# Minibinder design against a Thermoactinomyces PTS subunit IIB

The target was subunit IIB of a PTS sugar transporter from Thermoactinomyces, or possibly one domain of it.

Target sequence: MKVLIVCAGGMSSAIVLKAIQLEAEKQGLPLTLKAIGAHELENELPDYDMALVAPQIRHRFVSLSDIGKKLNKKVQLIPSTGYTPMGAPSVIEMIKKELS

Starting binder, 87 residues: DELDEDEEDEELEEAREFIRKVEKKLEKIAEAAKDMDKDEVEEVLDRFVEYIEKEVEENFDEEEIVALLDFLIFEEIDKVYDKIEER

Predicted starting complex, target first:
Amino acid sequence: MKVLIVCAGGMSSAIVLKAIQLEAEKQGLPLTLKAIGAHELENELPDYDMALVAPQIRHRFVSLSDIGKKLNKKVQLIPSTGYTPMGAPSVIEMIKKELS
Amino acid sequence: DELDEDEEDEELEEAREFIRKVEKKLEKIAEAAKDMDKDEVEEVLDRFVEYIEKEVEENFDEEEIVALLDFLIFEEIDKVYDKIEER
Repeated sequence: MKVLIVCAGGMSSAIVLKAIQLEAEKQGLPLTLKAIGAHELENELPDYDMALVAPQIRHRFVSLSDIGKKLNKKVQLIPSTGYTPMGAPSVIEMIKKELS
Repeated sequence: DELDEDEEDEELEEAREFIRKVEKKLEKIAEAAKDMDKDEVEEVLDRFVEYIEKEVEENFDEEEIVALLDFLIFEEIDKVYDKIEER
């Protein structure tokens, strides 16, 4: 599974992405995560299965979701409670629900 | 007020002060947004989030405090966006 995380970057995003990757490894799921900025989504999304939008940039979610519709790819917002180290299992469940 | 008991309590007080600073800056952004279009507001918020994430990274290292700060910041940004995009 190849999934984009659209975020503003920073230590909080690095912590969360690491936690999601570790959870995927724990479950034995083949997950490729890539962090990108909002302006990269249209160019990157064709090569990925879906995108998740960090709550950091929720203000751009509608425009990012429209890009997903244009490209026939799923774009979903991660709730703030899921964008924590403890929320990694719920993010993995979001991915599994959309891609299985 | 606070007691100086250990370093965790001090970092929590720093986090509270940081949130107050963030709230004040977001109030200024919301006021300025009255004269901006949607694309301008989105760009201002992009730059603000980038700045805040850098400040958190430079000033805090406790993972639980970092997560709490991001959670609170995201909630405040949502309030600003909702006000600007009124239904």

The target's site comprised M11, S12, I15, K18, R58, H59, R60, S80 and P85 in helices, and A8, G9, G10, P55, Q56, I57, Y83 and T84 in loops. The binder faced it with helices 2 and 3.

All structures and binding changes here were computed, and none was measured in the lab. Each round made swaps in the best binder so far, called the reference, and was compared with it.

## Round 1: D46K/D61K/F71I

With D46K/D61K/F71I in the binder, the complex was predicted to be less stable, and the reference was kept. On helix 2, D46 had hydrogen-bonded to target H59 and formed a salt bridge with R60. Loop residue D61 had grazed target M11, and F71 on helix 3 had rested against target S80. The variant could not be placed reliably. A lysine facing R60 may have been repelled, but the swaps were not tested separately.

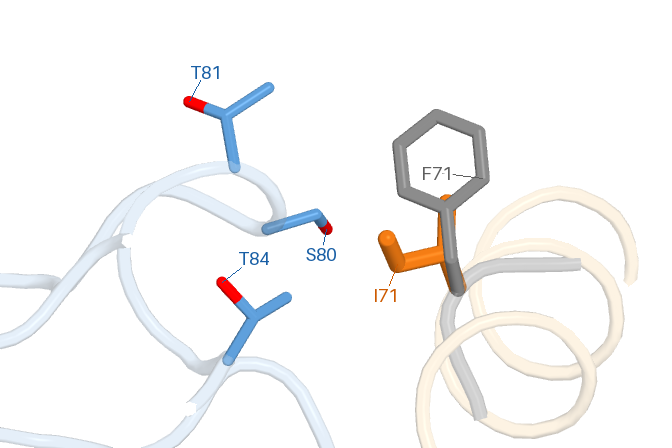
F71I laid onto the earlier design's pose, with the old side chain gray, the new one orange, and target S80, T81 and T84 blue. Dashes in these pictures mark polar contacts in a single prediction; the text goes by what most predictions agree on, which may be fewer bonds.

## Round 2: E53N

Variant E53N matched the reference in predicted affinity and was not adopted. On helix 2, E53 had hydrogen-bonded to target S12 and Q56. The shorter asparagine bonded instead to the backbone of target A8 and G9 and lay against G10, apparently trading one polar anchor for another.

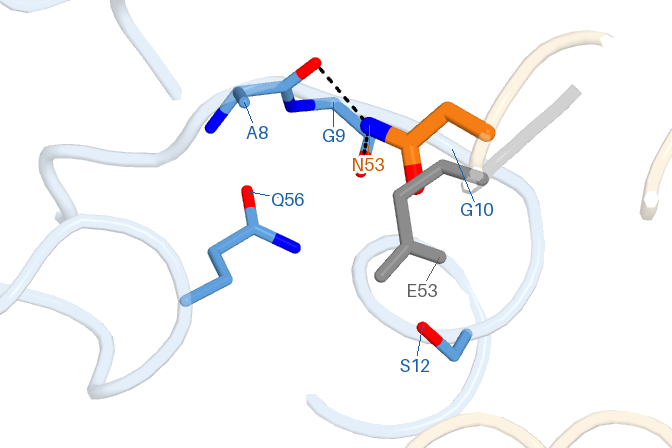
E53N with target A8, G9, G10, S12 and Q56.

## Round 3: E42L

E42L seemed to enhance modelled affinity and was carried forward. The helix 2 glutamate had touched target H59 and formed a salt bridge with R60, whereas leucine packed against both. Covering the histidine ring and the arginine's hydrocarbon stem was probably worth more than that charge pair, especially with binder D46 also available to pair with R60.

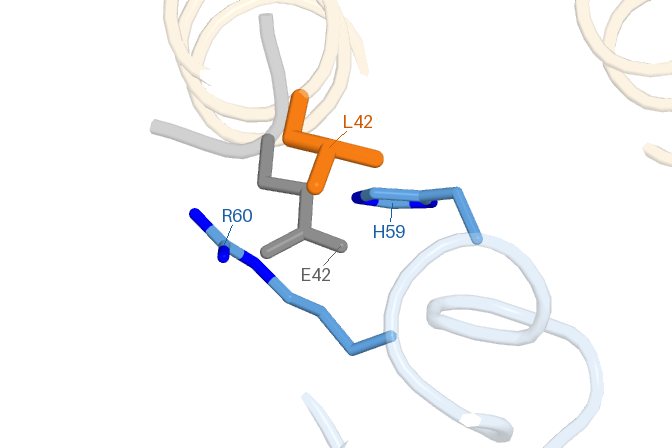
E42L with target H59 and R60.

## Round 4: E53Q

With E53Q, the complex was expected to be far less stable, so E53 stayed. Its hydrogen bonds to target S12 and Q56 gave way to an uncertain binding mode. Lost charge alone could not explain this, because neutral asparagine had been tolerated. Perhaps glutamine neither reproduced the glutamate's bonds nor fitted the backbone site that asparagine found.

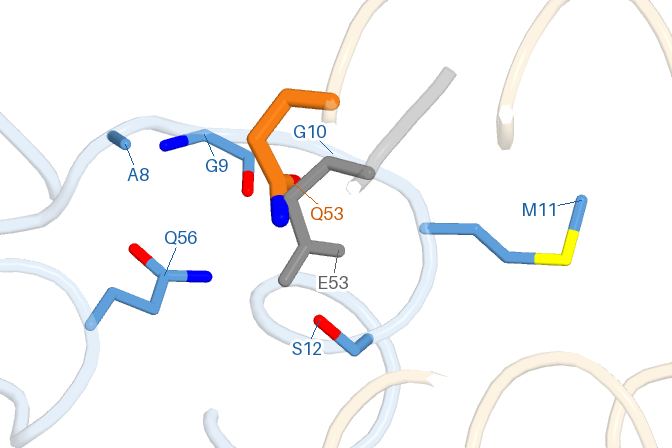
E53Q with target A8, G9, G10, M11, S12 and Q56.

## Round 5: L45V

Variant L45V fell below the reference in predicted affinity and was dropped. L45 on helix 2 had leaned on target H59, and with valine no dependable arrangement emerged. Valine is shorter and less suited to helices, so it may have weakened the support for that ring.

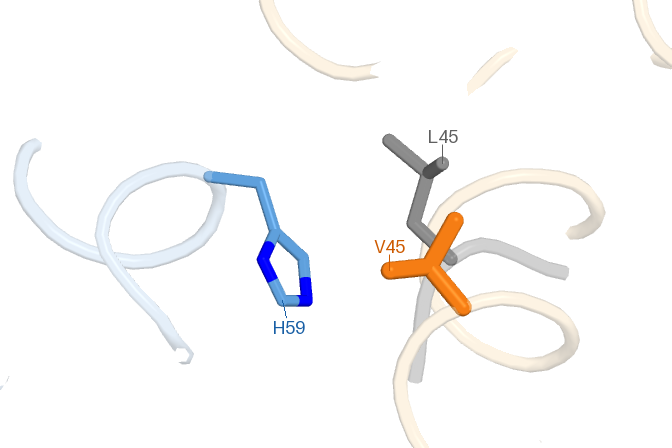
L45V with target H59.

## Round 6: L42E/F71N/D78E

L42E/F71N/D78E appeared to diminish computed affinity and was set aside. In the reference, L42 had covered target H59 and R60, F71 had lain against S80 and T81, and D78 on helix 3 had paired with R58. The variant's position on the target was uncertain. Undoing round 3 plausibly contributed, though the effects of the individual swaps could not be separated.

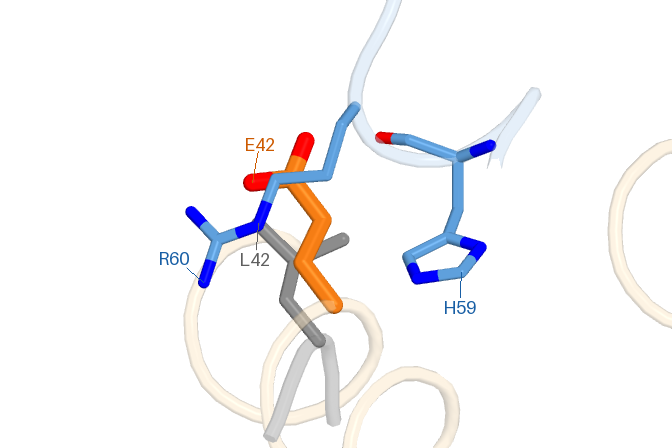
L42E with target H59 and R60.

## Round 7: D61M

With D61M, the complex was predicted to be about as stable as before, and the reference stood. Aspartate and methionine both only brushed target M11. This loop position probably sat too far out for a hydrophobic side chain to bury much surface.

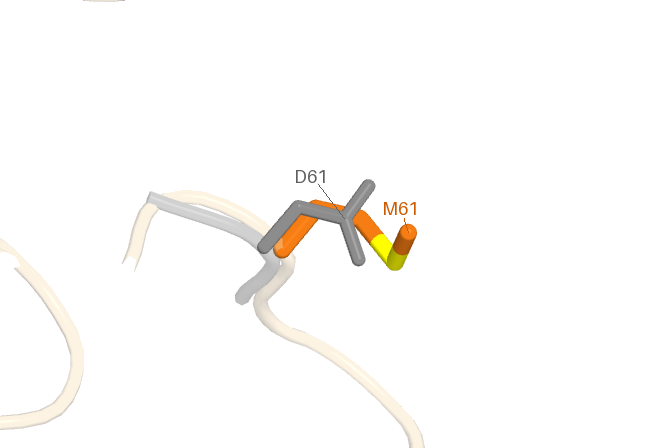
D61M, with no target residue close enough to be drawn.

## Round 8: F74I

Variant F74I exceeded the reference in predicted affinity and replaced it. In the outgoing reference, F74 on helix 3 had packed against target Q56, while isoleucine engaged both P55 and Q56. The compact, branched side chain likely fitted this loop better than a flat ring.

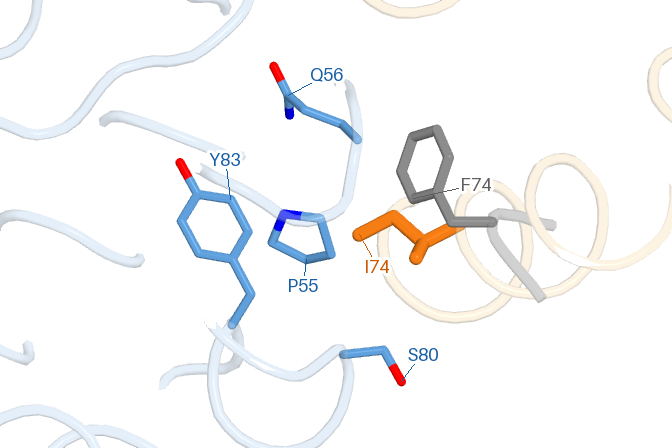
F74I with target P55, Q56, S80 and Y83.

## Round 9: E63A

E63A seemed to lower modelled affinity and was not kept. E63 on helix 3 had lain against target I15, which alanine scarcely reached. Binder I74 gained a contact with target S80, evidently without making up the loss. The glutamate's long stem probably helped cover I15.

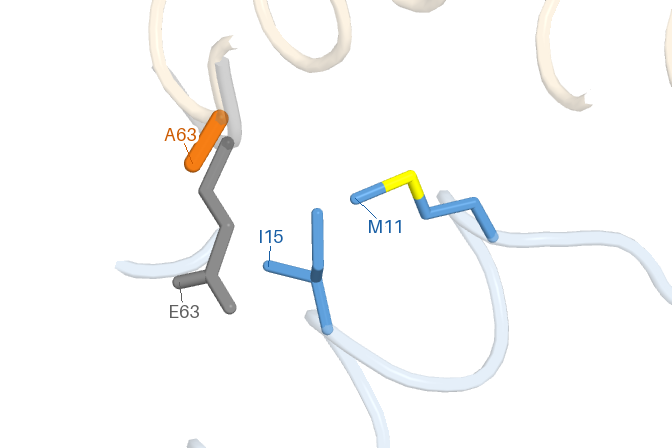
E63A with target M11 and I15.

## Round 10: V66I

With V66I, the expected stability of the complex was essentially unchanged, so V66 remained. Both side chains packed from helix 3 against target M11, S12 and I15. This largely hydrophobic patch accommodated the extra carbon without apparent benefit.

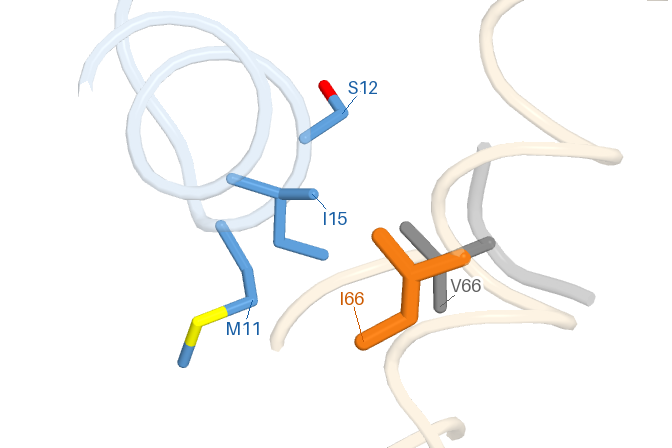
V66I with target M11, S12 and I15.

## Round 11: Y81W

Variant Y81W was level with the reference in predicted affinity and was not adopted. Tyrosine and tryptophan both lay against target R58 and H59 from helix 3. Aromatic faces suit arginine and histidine, and the larger ring found no new partner.

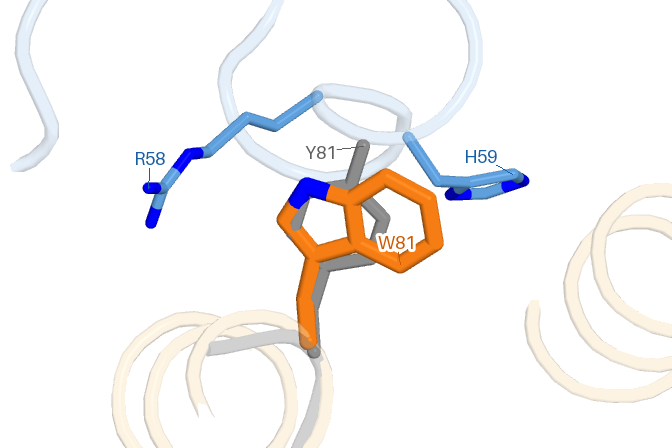
Y81W with target R58 and H59.

## Round 12: D70T

D70T appeared to raise computed affinity and entered the reference. D70 on helix 3 had touched and hydrogen-bonded to target S12. Threonine lost the bond but packed against both S12 and Y83, while binder I74 gained contacts with target S80 and Y83. A small, uncharged side chain may have let the helix settle more snugly.

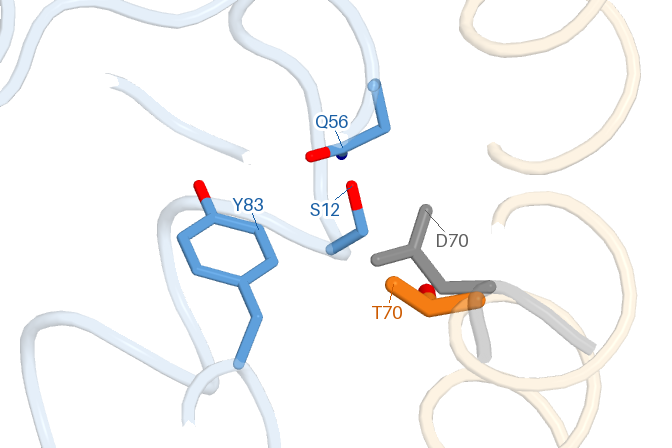
D70T with target S12, Q56 and Y83.

## Round 13: T70L

With T70L, the complex was predicted to be less stable, and T70 was retained. Leucine kept the contact with target S12 but lost Y83. Binder V66 also lost target S12, and I74 lost S80 and Y83, although D78 gained packing against R58. The bulkier side chain probably propped this stretch of helix away from the target.

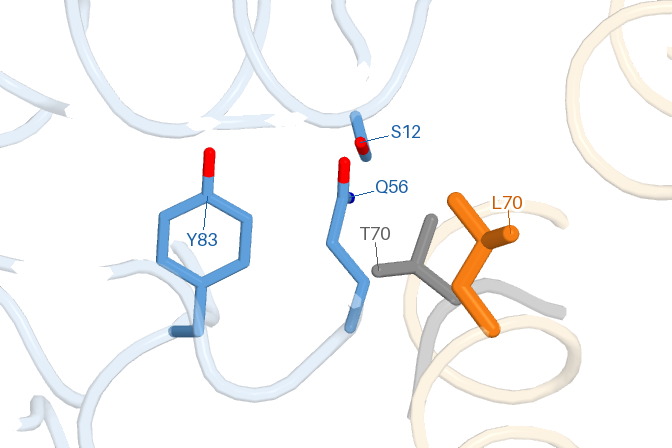
T70L with target S12, Q56 and Y83.

## Round 14: A67S/I77L/D78E

Variant A67S/I77L/D78E rose above the reference in predicted affinity, and all three helix 3 swaps were carried forward. S67 touched target P85 as alanine had, L77 packed against Q56 where isoleucine had only skimmed it, and E78 kept the salt bridge with R58.

Elsewhere, binder Y81 gained hydrogen bonds to target H59 and the Q56 backbone, and binder E85 paired with R58, while V66 lost target S12. A closer fit from Q56 to H59 may explain the gain, but no single swap could be credited.

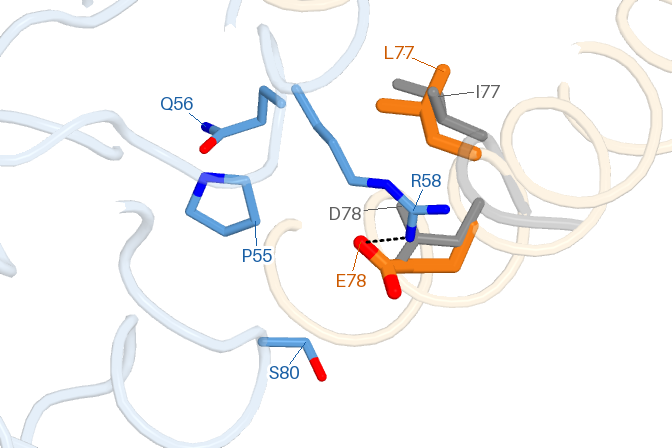
D78E and I77L with target P55, Q56, R58 and S80.

## Round 15: E43N

E43N seemed to leave modelled affinity intact, and the reference was unchanged. E43 on helix 2 had hardly reached target R60, whereas asparagine hydrogen-bonded to it. The new bond may have merely offset the lost negative charge near the arginine.

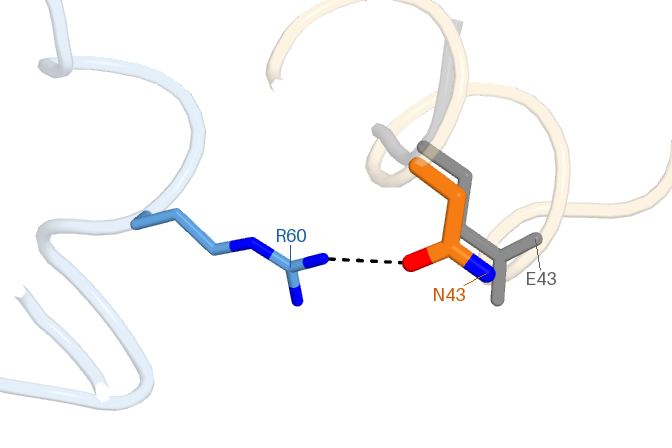
E43N with target R60.

## Round 16: L42I

With L42I, the complex was expected to be about equally stable, so L42 stayed. Isoleucine covered target H59 and R60 as leucine had, and binder D46 added packing against R60. Hydrophobic character seemed to matter more here than the exact branching.

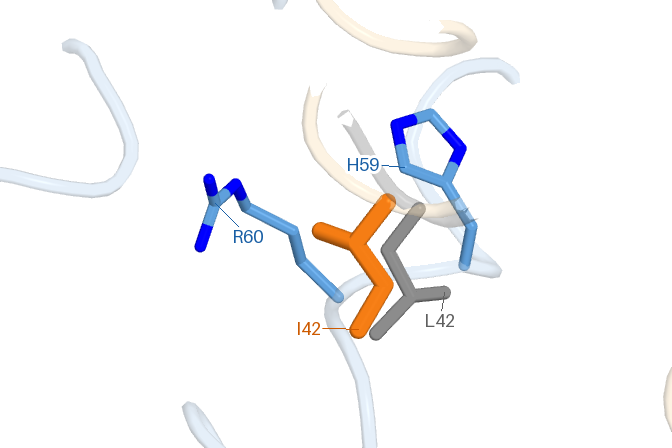
L42I with target H59 and R60.

## Round 17: L3P/D61Q/I65V

Variant L3P/D61Q/I65V roughly equalled the reference in predicted affinity and was not taken up. Position 3, in a loop, and position 65, on helix 3, had no consistent target contact before or after. Q61 grazed target M11 as aspartate had. Binder T70 lost its contact with target Y83, at no evident net cost.

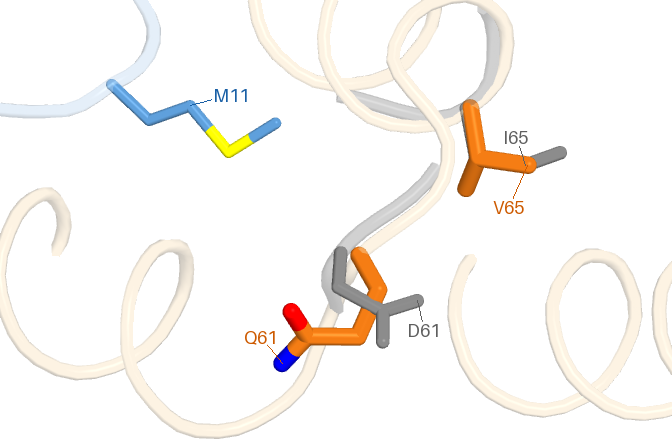
D61Q and I65V with target M11.

## Round 18: D46R

D46R appeared to diminish computed affinity sharply and was discarded. D46 had hydrogen-bonded to target H59, including a backbone bond, and formed a salt bridge with R60. With arginine, the binder could not be positioned reliably. A bulky positive group probably disrupted these bonds and repelled R60, consistent with the lysine variant in round 1.

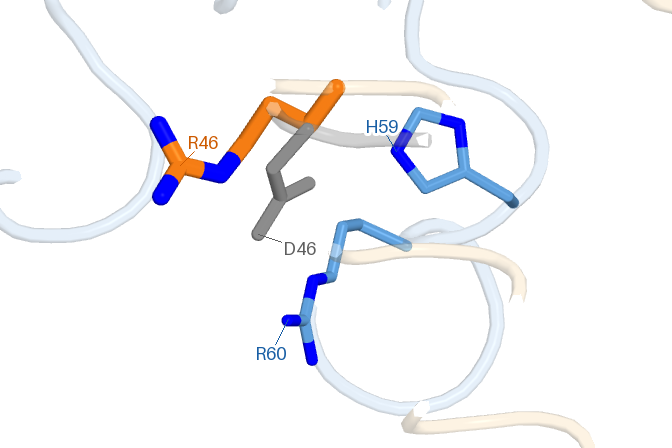
D46R laid onto the earlier design's pose, with target H59 and R60.

## The final design

The best design overall came from round 14 and carried E42L/A67S/D70T/F74I/I77L/D78E. It was predicted to bind far better than the start, with a confidently modelled interface.

Final sequence: DELDEDEEDEELEEAREFIRKVEKKLEKIAEAAKDMDKDEVLEVLDRFVEYIEKEVEENFDEEEIVSLLTFLIIEELEKVYDKIEER

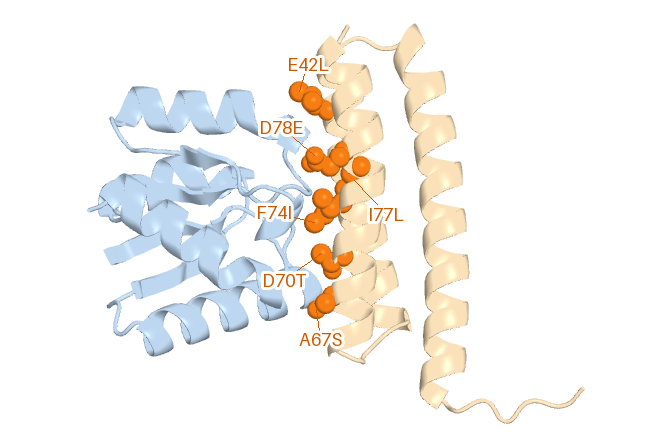
The final complex, with the target pale blue, the binder pale orange and the side chains that differ from the start as orange spheres.

## What the target wanted

Around target H59 and R60, the predictions favored an aspartate at binder position 46, leucine or isoleucine at 42, and leucine at 45. Target R58 was met by binder E78, D82 and E85, with an aromatic residue at 81 lying against both R58 and H59.

Between target S12, P55, Q56 and Y83, the predictions favored compact branched side chains, namely threonine at binder position 70 and isoleucine at 74. L77 packed alongside, although it was only tested with other swaps. Position 53 worked with glutamate or asparagine as a hydrogen-bonding anchor. Valine or isoleucine at 66 covered target M11 and I15, while E63 lay against I15 and paired with K18 in the final model.

The predictions argued against positive charge at binder position 46, glutamine at 53, smaller side chains at 45 and 63, and leucine's bulk at 70.